The starting design is a 79-residue minibinder that lays its β-strands against the (S)-ureidoglycine aminohydrolase cupin domain-containing protein of Candidatus Methylacidithermus pantelleriae. All structures and binding outcomes here are computed, not measured.

Target: MYLRPREREKALKREVHLGFFFPPKEKSRYGIPMSKGVAMKIQVQSHPPKEKLEALQVDQWPIWTKEPSRFPWHYDSSETCYILEGEALVTPLGANESVRIREGDLVHFPAGLSCHWEVVRPIRKRYRLGASPAQEP

Starting binder: QTLDYIEMTPEEAQKLLEELKKRPDAKVREYNNGPPGSKNKIRFIAIEVDGVEYIFMQEKTDDGKWENKPIIMIVPLNQ

A model of the two together, with the target as the first chain:
């Protein structure tokens, strides 16, 4: 049985009623990095021009692979990656929606981002850490 | 769109973590960023109970202890 988000929230309160009350999620009260604004936003450029990939020298970046799985992740430094194969849903901490990334996407994860990854098709990507490319219009 | 989160104090998060770990059906995993010896100051403790994964985010203090951040992720797993 699959529950909607609000029904899940009610069910979670019942499932873990070990004396805990879960406050409403109207806004962050504890200074937690959230997916608000450009600085904490995952940026995706689908099928970037070949010239851009060449200028970034993507073919020299190391390769990372991952089989279908679910895992949380935190970016101590930013990451730029180009998806060679596969598909994943990445959900920033505090976000209401996932960001889908897939073959042909150039993706930027900002430093400080915490998120949840769901790999739905085996991922192969080229990646570089510490680069700070802004979204290119 | 199945992921959610709940804000709570670090103390409340720790109490919940300990209560979930007491469940005989709890499955516990730890996730660390990067290789051993890295400057990873963030880790995650995931506890799966009854088809729901509760993910606690922890930060390493200067004295080497792990403290909960005031938030958890809730992931309903495949039903």
């Amino acid at each position: 049985m699959y529950l909607r988000p609000r029904e899940r929230e009610k069910a979670l309160k019942r499932e873990v009623h070990l004396g805990f009350f879960f406050p409403p999620k109207e806004k962050s009260r504890y200074g937690i990095p959230m997916s608000k604004g450009v600085a904490m936003k995952i940026q995706v450029q689908s099928h970037p021009p070949k010239e851009k990939l060449e200028a970034l020298q993507v073919d020299q970046w190391p390769i990372w692979t991952k089989e279908p799985s679910r895992f949380p992740w935190h970016y101590d430094s930013s990451e730029t990656c180009y998806i060679l194969e596969g598909e994943a849903l990445v959900t920033p901490l505090g976000a209401n929606e996932s960001v889908r990334i897939r073959e042909g996407d150039l993706v930027h994860f900002p430093a400080g981002l915490s998120c949840h990854w769901e790999v739905v098709r085996p991922i192969r990507k080229r990646y570089r850490l510490g680069a700070s490319p802004a979204q290119e219009p | 769109q199945t992921l959610d989160y709940i804000e709570m104090t670090p103390e409340e998060a720790q109490k919940l973590l300990e209560e979930l770990k007491k469940r005989p059906d709890a499955k516990v995993r730890e996730y660390n960023n990067g290789p051993p010896g890295s400057k990873n100051k963030i880790r995650f403790i995931a506890i799966e109970v009854d088809g729901v994964e509760y993910i606690f985010m922890q930060e390493k203090t200067d004295d080497g202890k792990w403290e909960n951040k005031p938030i958890i992720m809730i992931v309903p797993l495949n039903q």

The binder's first strand follows the target loop bearing Phe22, Lys25 and Tyr30, while its helix rests on Phe20. Binder Tyr31, Phe44 and their neighbours cover the target strand from Phe71 to His74, and binder Ile71 and Met73 meet target Leu93.

## Mutant 1: D4L, N33Q

Binder Asp4 forms a salt bridge with target Lys25, and binder Asn33 hydrogen-bonds to the backbone of target His74. Probably, D4L with N33Q leaves the binder holding the target less tightly. Both polar links vanish, Gln33 touches only target Trp73, and the pose shifts. Either lost link could be responsible.

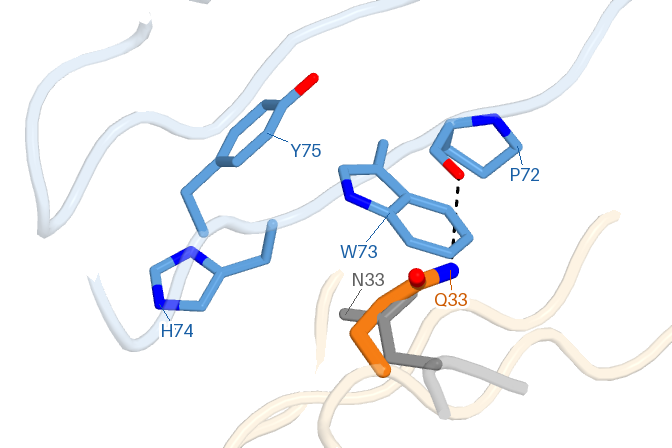
N33Q near target Trp73 and His74, with the old side chain gray, the new one orange and target residues blue. Here and below, any dashes link polar atoms that lie close in one sampled model; the text follows the consensus of the predictions, so the two can differ.

## Mutant 2: Y5I, N40E

Binder Tyr5 lies against target Lys25, Met34 and Gly94, while Asn40 grazes target Asp76. In silico, this mutant's affinity falls far below the running best. Ile5 reaches target Leu93 and Gly94 but leaves Lys25 and Met34, and Glu40 finds no steady partner. Isoleucine may span less than a ring, and Asp76 may repel the glutamate.

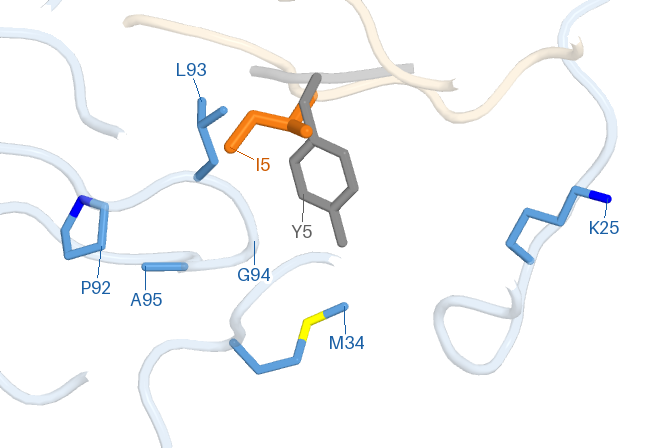
Y5I among target Lys25, Met34, Leu93 and Gly94.

## Mutant 3: F44T, I55T

On adjacent binder strands, Phe44 covers target Pro72, Trp73 and His74, and Ile55 also meets Pro72. Swap in both threonines and the binder is predicted to end up much weaker. No reliable pose emerges, but these small polar side chains plausibly strip away a hydrophobic patch.

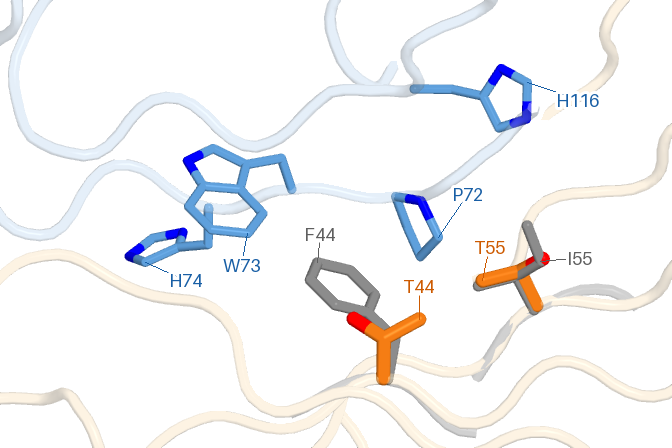
F44T and I55T laid onto the earlier pose, beside target Pro72, Trp73 and His74.

## Mutant 4: E7D, I71V

Binder Glu7 hydrogen-bonds to target Ser28 and the Arg29 backbone, and Ile71 contacts target Ile32 and Leu93. Shortening both probably loosens binding. Asp7 keeps only target Tyr30, and Val71 makes no lasting contact. The chemistry is conserved, so lost reach seems the problem.

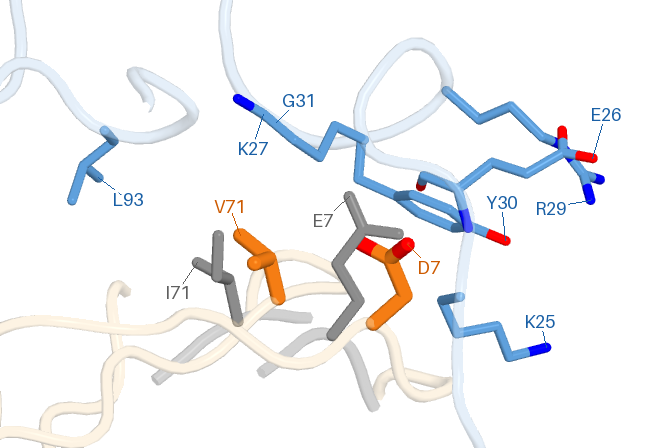
E7D and I71V with target Arg29, Tyr30 and Leu93.

## Mutant 5: E7Q, F44Y, Y54D

Binder Glu7 holds the target's Ser28 loop and Phe44 its Pro72 strand, while Tyr54 has no steady target contact. Computed affinity declines sharply, with no trustworthy pose to explain it. A hydroxyl at 44 may be awkward to bury, or a charge at 54 may unsettle the binder's sheet.

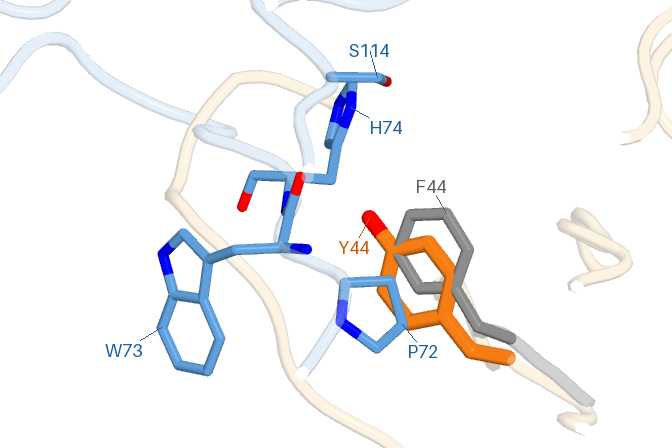
F44Y laid onto the earlier pose, near target Pro72, Trp73 and His74.

## Mutant 6: Y5F, N33P

Binder Tyr5 touches target Lys25, Met34 and Gly94, and Asn33 bonds to target His74. Swap in Y5F and N33P and the model gives a stronger binder, which becomes the running best. In a shifted pose, Phe5 meets target Thr91, Leu93 and Gly94, and Pro33 sits on target Trp73 and His74 without the hydrogen bond. A less polar ring may suit Leu93, though neither mutation is tested alone.

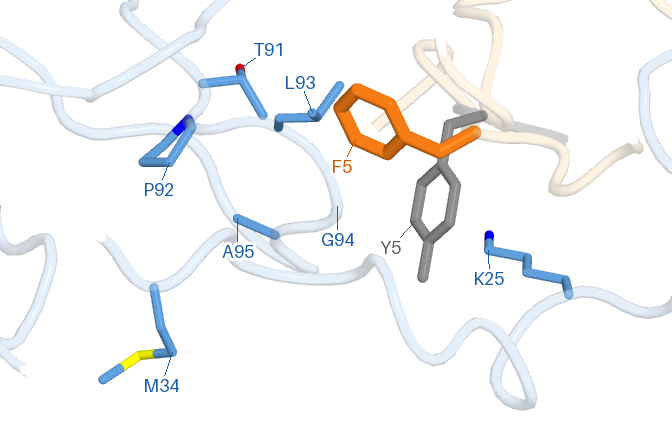
Y5F with target Lys25, Met34, Thr91, Leu93 and Gly94.

## Mutant 7: P33N, P35Y, M73F

In a binder loop, Pro33 rests on target Trp73 and His74, and Pro35 on target Leu129. Binder Met73 touches target Pro72 and Leu93. These mutations probably tighten binding, and all carry forward.

Tyr35 nestles among target Trp64, Trp73, Tyr127 and Leu129 and hydrogen-bonds to Glu79 and Lys125. An aromatic pocket with charged partners should suit both its ring and its hydroxyl. The credit may be shared, since Asn33 regains its backbone bond and Phe73 adds target Ser114.

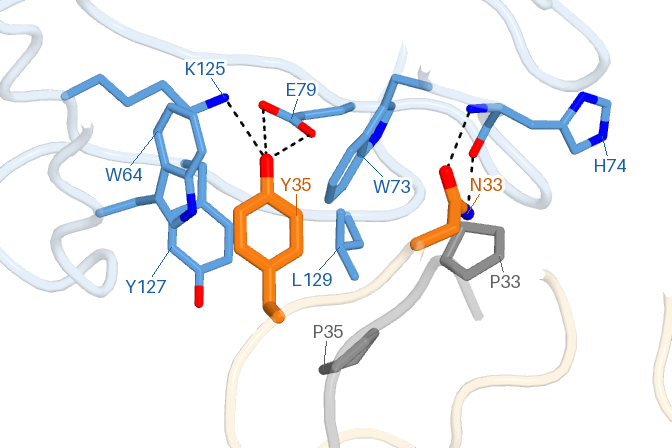
P35Y and P33N with target Trp64, Trp73, His74, Glu79, Lys125 and Tyr127.

## Mutant 8: D4E, V52M, L77K

Binder Asp4 pairs with target Lys25, Val52 has no steady partner, and Leu77 brushes target Arg70. In silico, affinity drops steeply. Glu4 now pairs with target Lys10 and Arg14, and binder Leu3 loses its backbone bond to target Gly94. The new salt bridges apparently fail to compensate for a dislodged N-terminus.

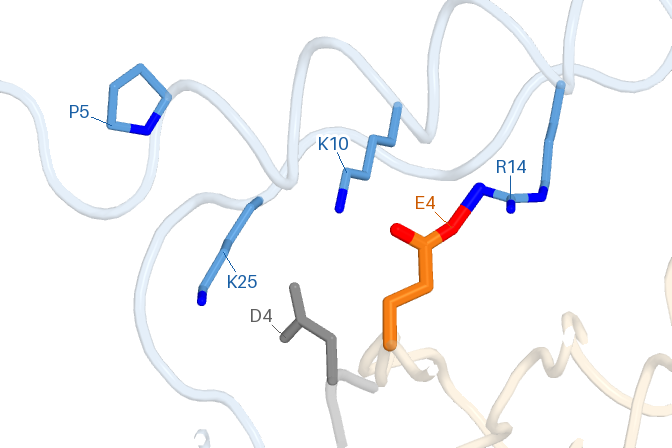
D4E with target Lys10, Arg14 and Lys25.

## Mutant 9: T2L, D4R, N78Y

Binder Thr2, Asp4 and Asn78 touch target Asn96, Lys25 and Tyr2, respectively. With these swaps, the binder is expected to end up weaker. Leu2 moves to target Arg8, Arg4 bonds to the target's Phe22 backbone, and Tyr78 stays on target Tyr2. Binder Leu3 again lets go of target Gly94, a possible cost alongside the lost salt bridge.

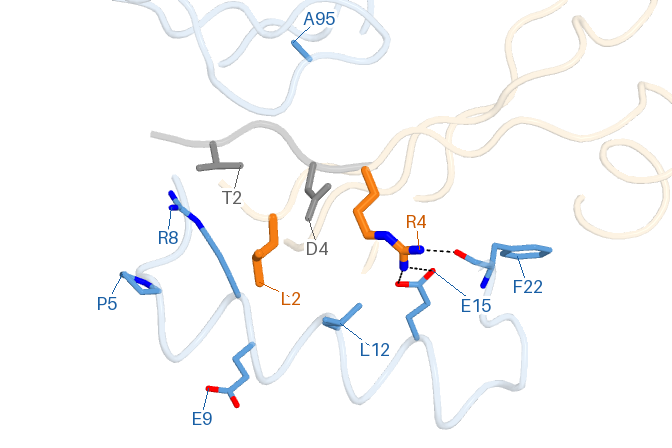
D4R and T2L near target Arg8, Glu15 and Phe22.

## Mutant 10: Q1S, Y31L, P70L

Binder Gln1 pairs backbones with target Glu97, Tyr31 covers target Phe71 and Pro72, and Pro70 meets target Tyr30 and Ile32. Probably, this trio leaves binding much looser. Ser1 and Leu70 disengage, and Leu31 keeps only Pro72. With losses at every site, the blame cannot be apportioned.

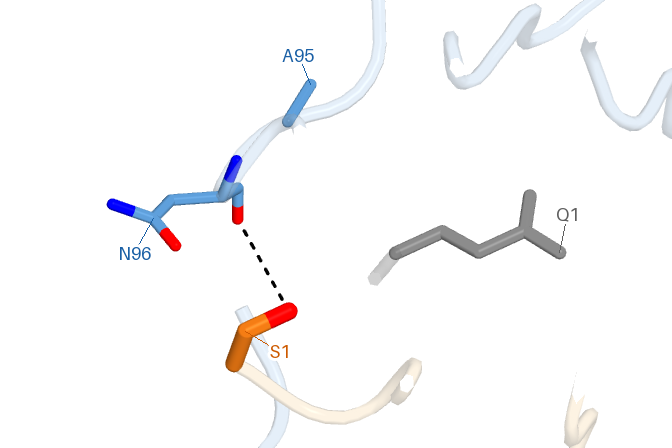
Q1S near target Ala95 and Asn96, with the old binder laid onto the new pose.

## Mutant 11: Q1H, F44Y

Binder Gln1 bonds to target Glu97, and Phe44 sits on target Pro72 and Trp73. Modelled affinity lands far below the running best. His1 loses the bond and only skims the target's Asn96 loop. Tyr44 adds target His74 and a hydrogen bond to the Trp73 backbone, gains perhaps outweighed by the loosened terminus or the cost of burying a hydroxyl.

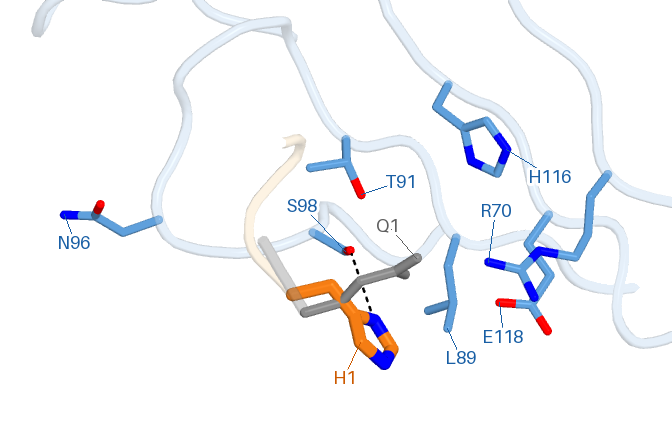
Q1H near target Thr91, Asn96 and Ser98.

## Mutant 12: I6L, N40S

Binder Ile6 leans on target Phe22, while loop residue Asn40 has no steady partner. Swap in I6L and N40S and the prediction is a stronger binder, the new running best. Leu6 keeps Phe22, and Ser40 hydrogen-bonds to target Asp76. A short hydroxyl donor suits that carboxylate, although leucine's shape may also help.

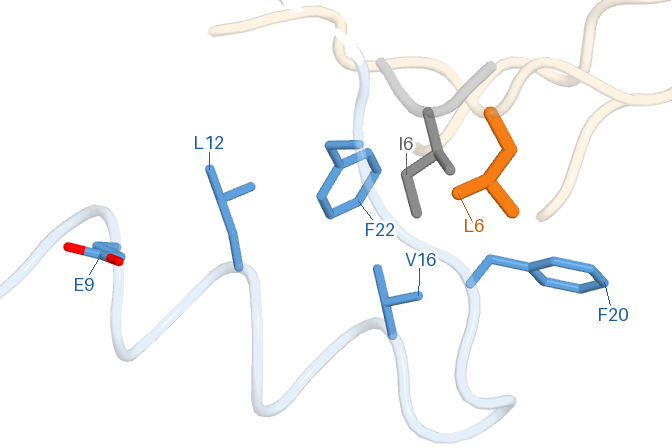
I6L beside target Val16, Phe20 and Phe22.

## Mutant 13: T2E, D4N

Binder Thr2 touches target Asn96, and Asp4 now rests on target Lys25 without a salt bridge. The pair probably leaves binding about as tight, and is not kept. Glu2 grazes target Arg8 and Asn4 disengages. New contacts from binder Phe73 to target Cys115 and His116 may offset the N-terminal losses.

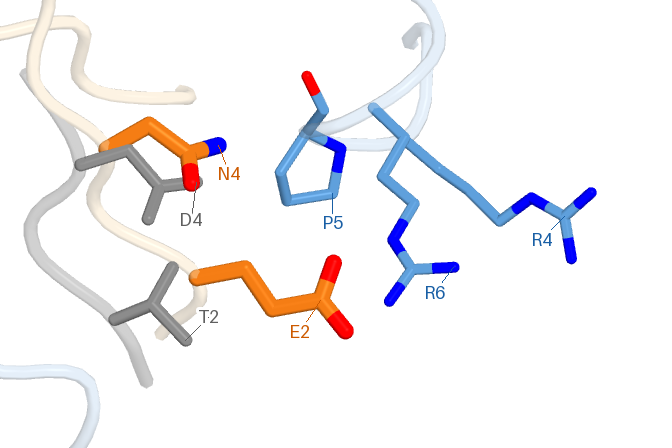
D4N and T2E near target Arg4, Pro5 and Arg6, with the old binder laid onto the new pose.

## Mutant 14: D4R, L20Y, Y31L

Binder Asp4 meets target Lys25, helix residue Leu20 has no steady contact, and Tyr31 covers target Phe71 and Pro72. In silico, affinity is on par with the running best, which stands. Arg4 and Tyr20 find no partners, and Leu31 keeps only Pro72. Neither Asp4 nor the ring at 31 seems essential in this background.

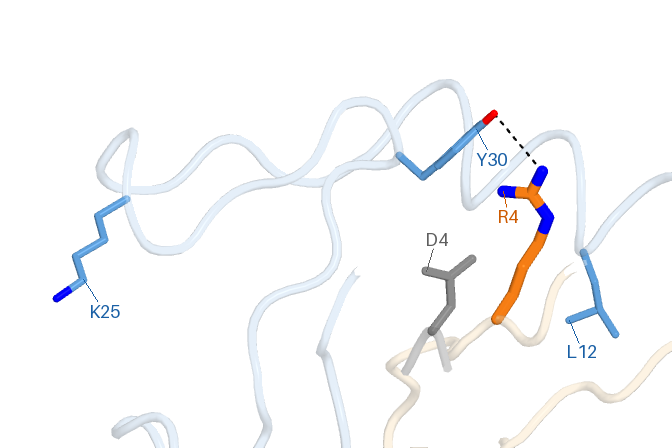
D4R with target Leu12, Lys25 and Tyr30.

## Mutant 15: T2L, F5Y, V52K

Binder Thr2 touches target Asn96, Phe5 lies on target Met34, Leu93 and Gly94, and Val52 is unengaged. Make these swaps and predicted binding resembles that of the running best, so none is kept. Leu2 contacts target Ala95 and Asn96, Lys52 stays free, and Tyr5 keeps the same partners, suggesting that either ring now serves.

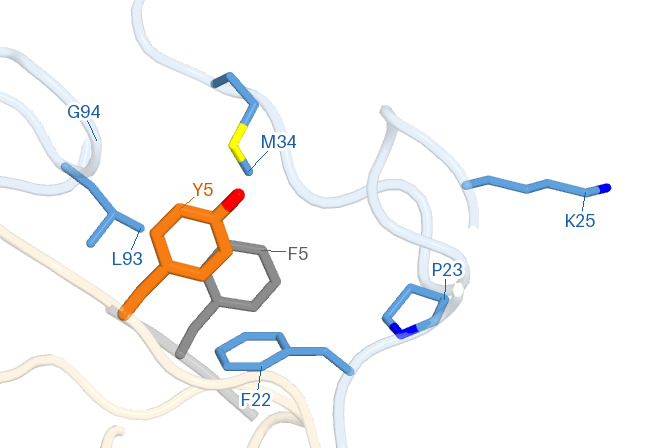
F5Y against target Met34, Leu93 and Gly94.

## Mutant 16: L3N, Y31F, D50Q

Binder Leu3 sits among target Thr91, Pro92, Leu93, Cys115 and His116, pairing backbones with Gly94 and Ala95. Binder Tyr31 covers target Phe71 and Pro72, while Asp50 is free. These mutations probably weaken binding greatly. Phe31 keeps its contacts and Gln50 stays free, but Asn3 scarcely reaches the target. Losing a hydrophobic anchor that positions the backbone is the likeliest cause.

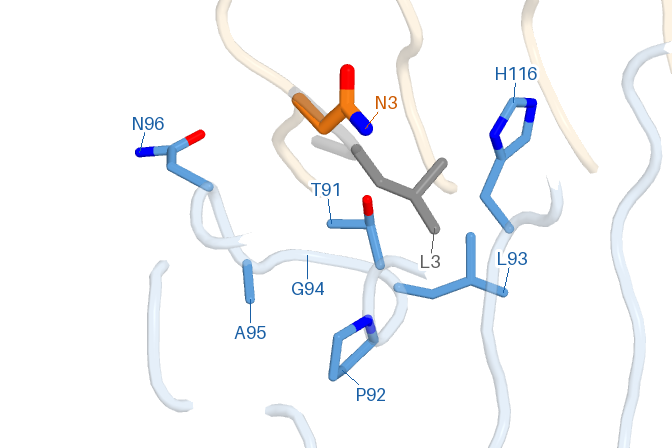
L3N with target Thr91, Leu93, Gly94, Ala95 and His116.

## Mutant 17: F5Y, F44Y

Binder Phe5 contacts target Met34, Leu93 and Gly94, and Phe44 spans target Pro72 to His74. Computed affinity declines relative to the running best. Tyr5 adds target Lys25, while Tyr44 loses target His74. Since F5Y appears tolerated in mutant 15, suspicion falls on the hydroxyl at 44.

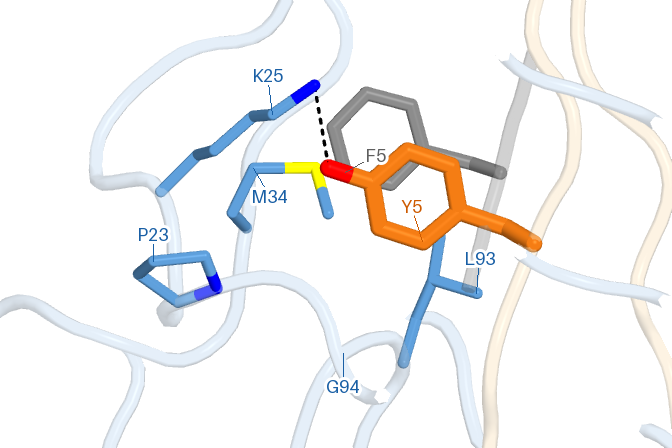
F5Y with target Lys25, Met34, Leu93 and Gly94.

## What the target wants

The best design overall is mutant 12, which carries Y5F, I6L, P35Y, N40S and M73F. It is predicted to bind far better than the start, with a confidently modelled interface.

Final binder: QTLDFLEMTPEEAQKLLEELKKRPDAKVREYNNGYPGSKSKIRFIAIEVDGVEYIFMQEKTDDGKWENKPIIFIVPLNQ

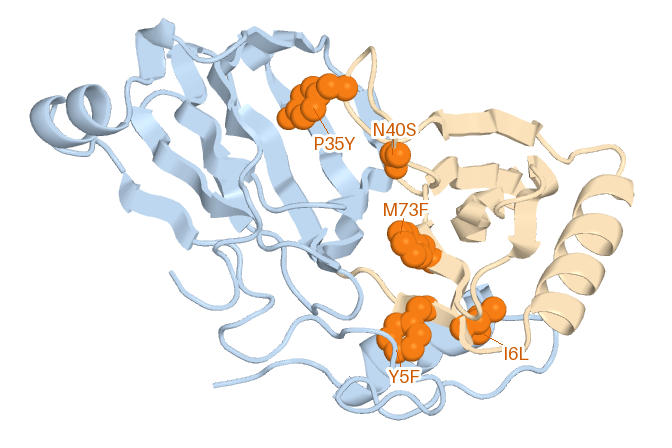
The final complex, with the target pale blue, the binder pale orange and side chains that differ from the start as orange spheres.

The predictions favor hydrophobic anchors on the binder: leucine at 3 and an aromatic ring at 5 against the target's Leu93 loop, supported by binder Ile71 and Phe73, with Phe44 and Ile55 over target Pro72 and Leu6 on target Phe22. They also favor tyrosine at 35 in the target's Trp64 pocket, and polar side chains of suitable reach: binder Glu7, Asn33 and Ser40 for target Ser28, His74 and Asp76, respectively.

Because the mutations come in groups, each preference is an inference. Binder positions 2, 4 and 31 can vary in the final background, though earlier mutants involving them fare worse. The predictions argue against a polar residue at 3, losing the ring at 5, shortening 7 and 71 together, and threonine or tyrosine at 44.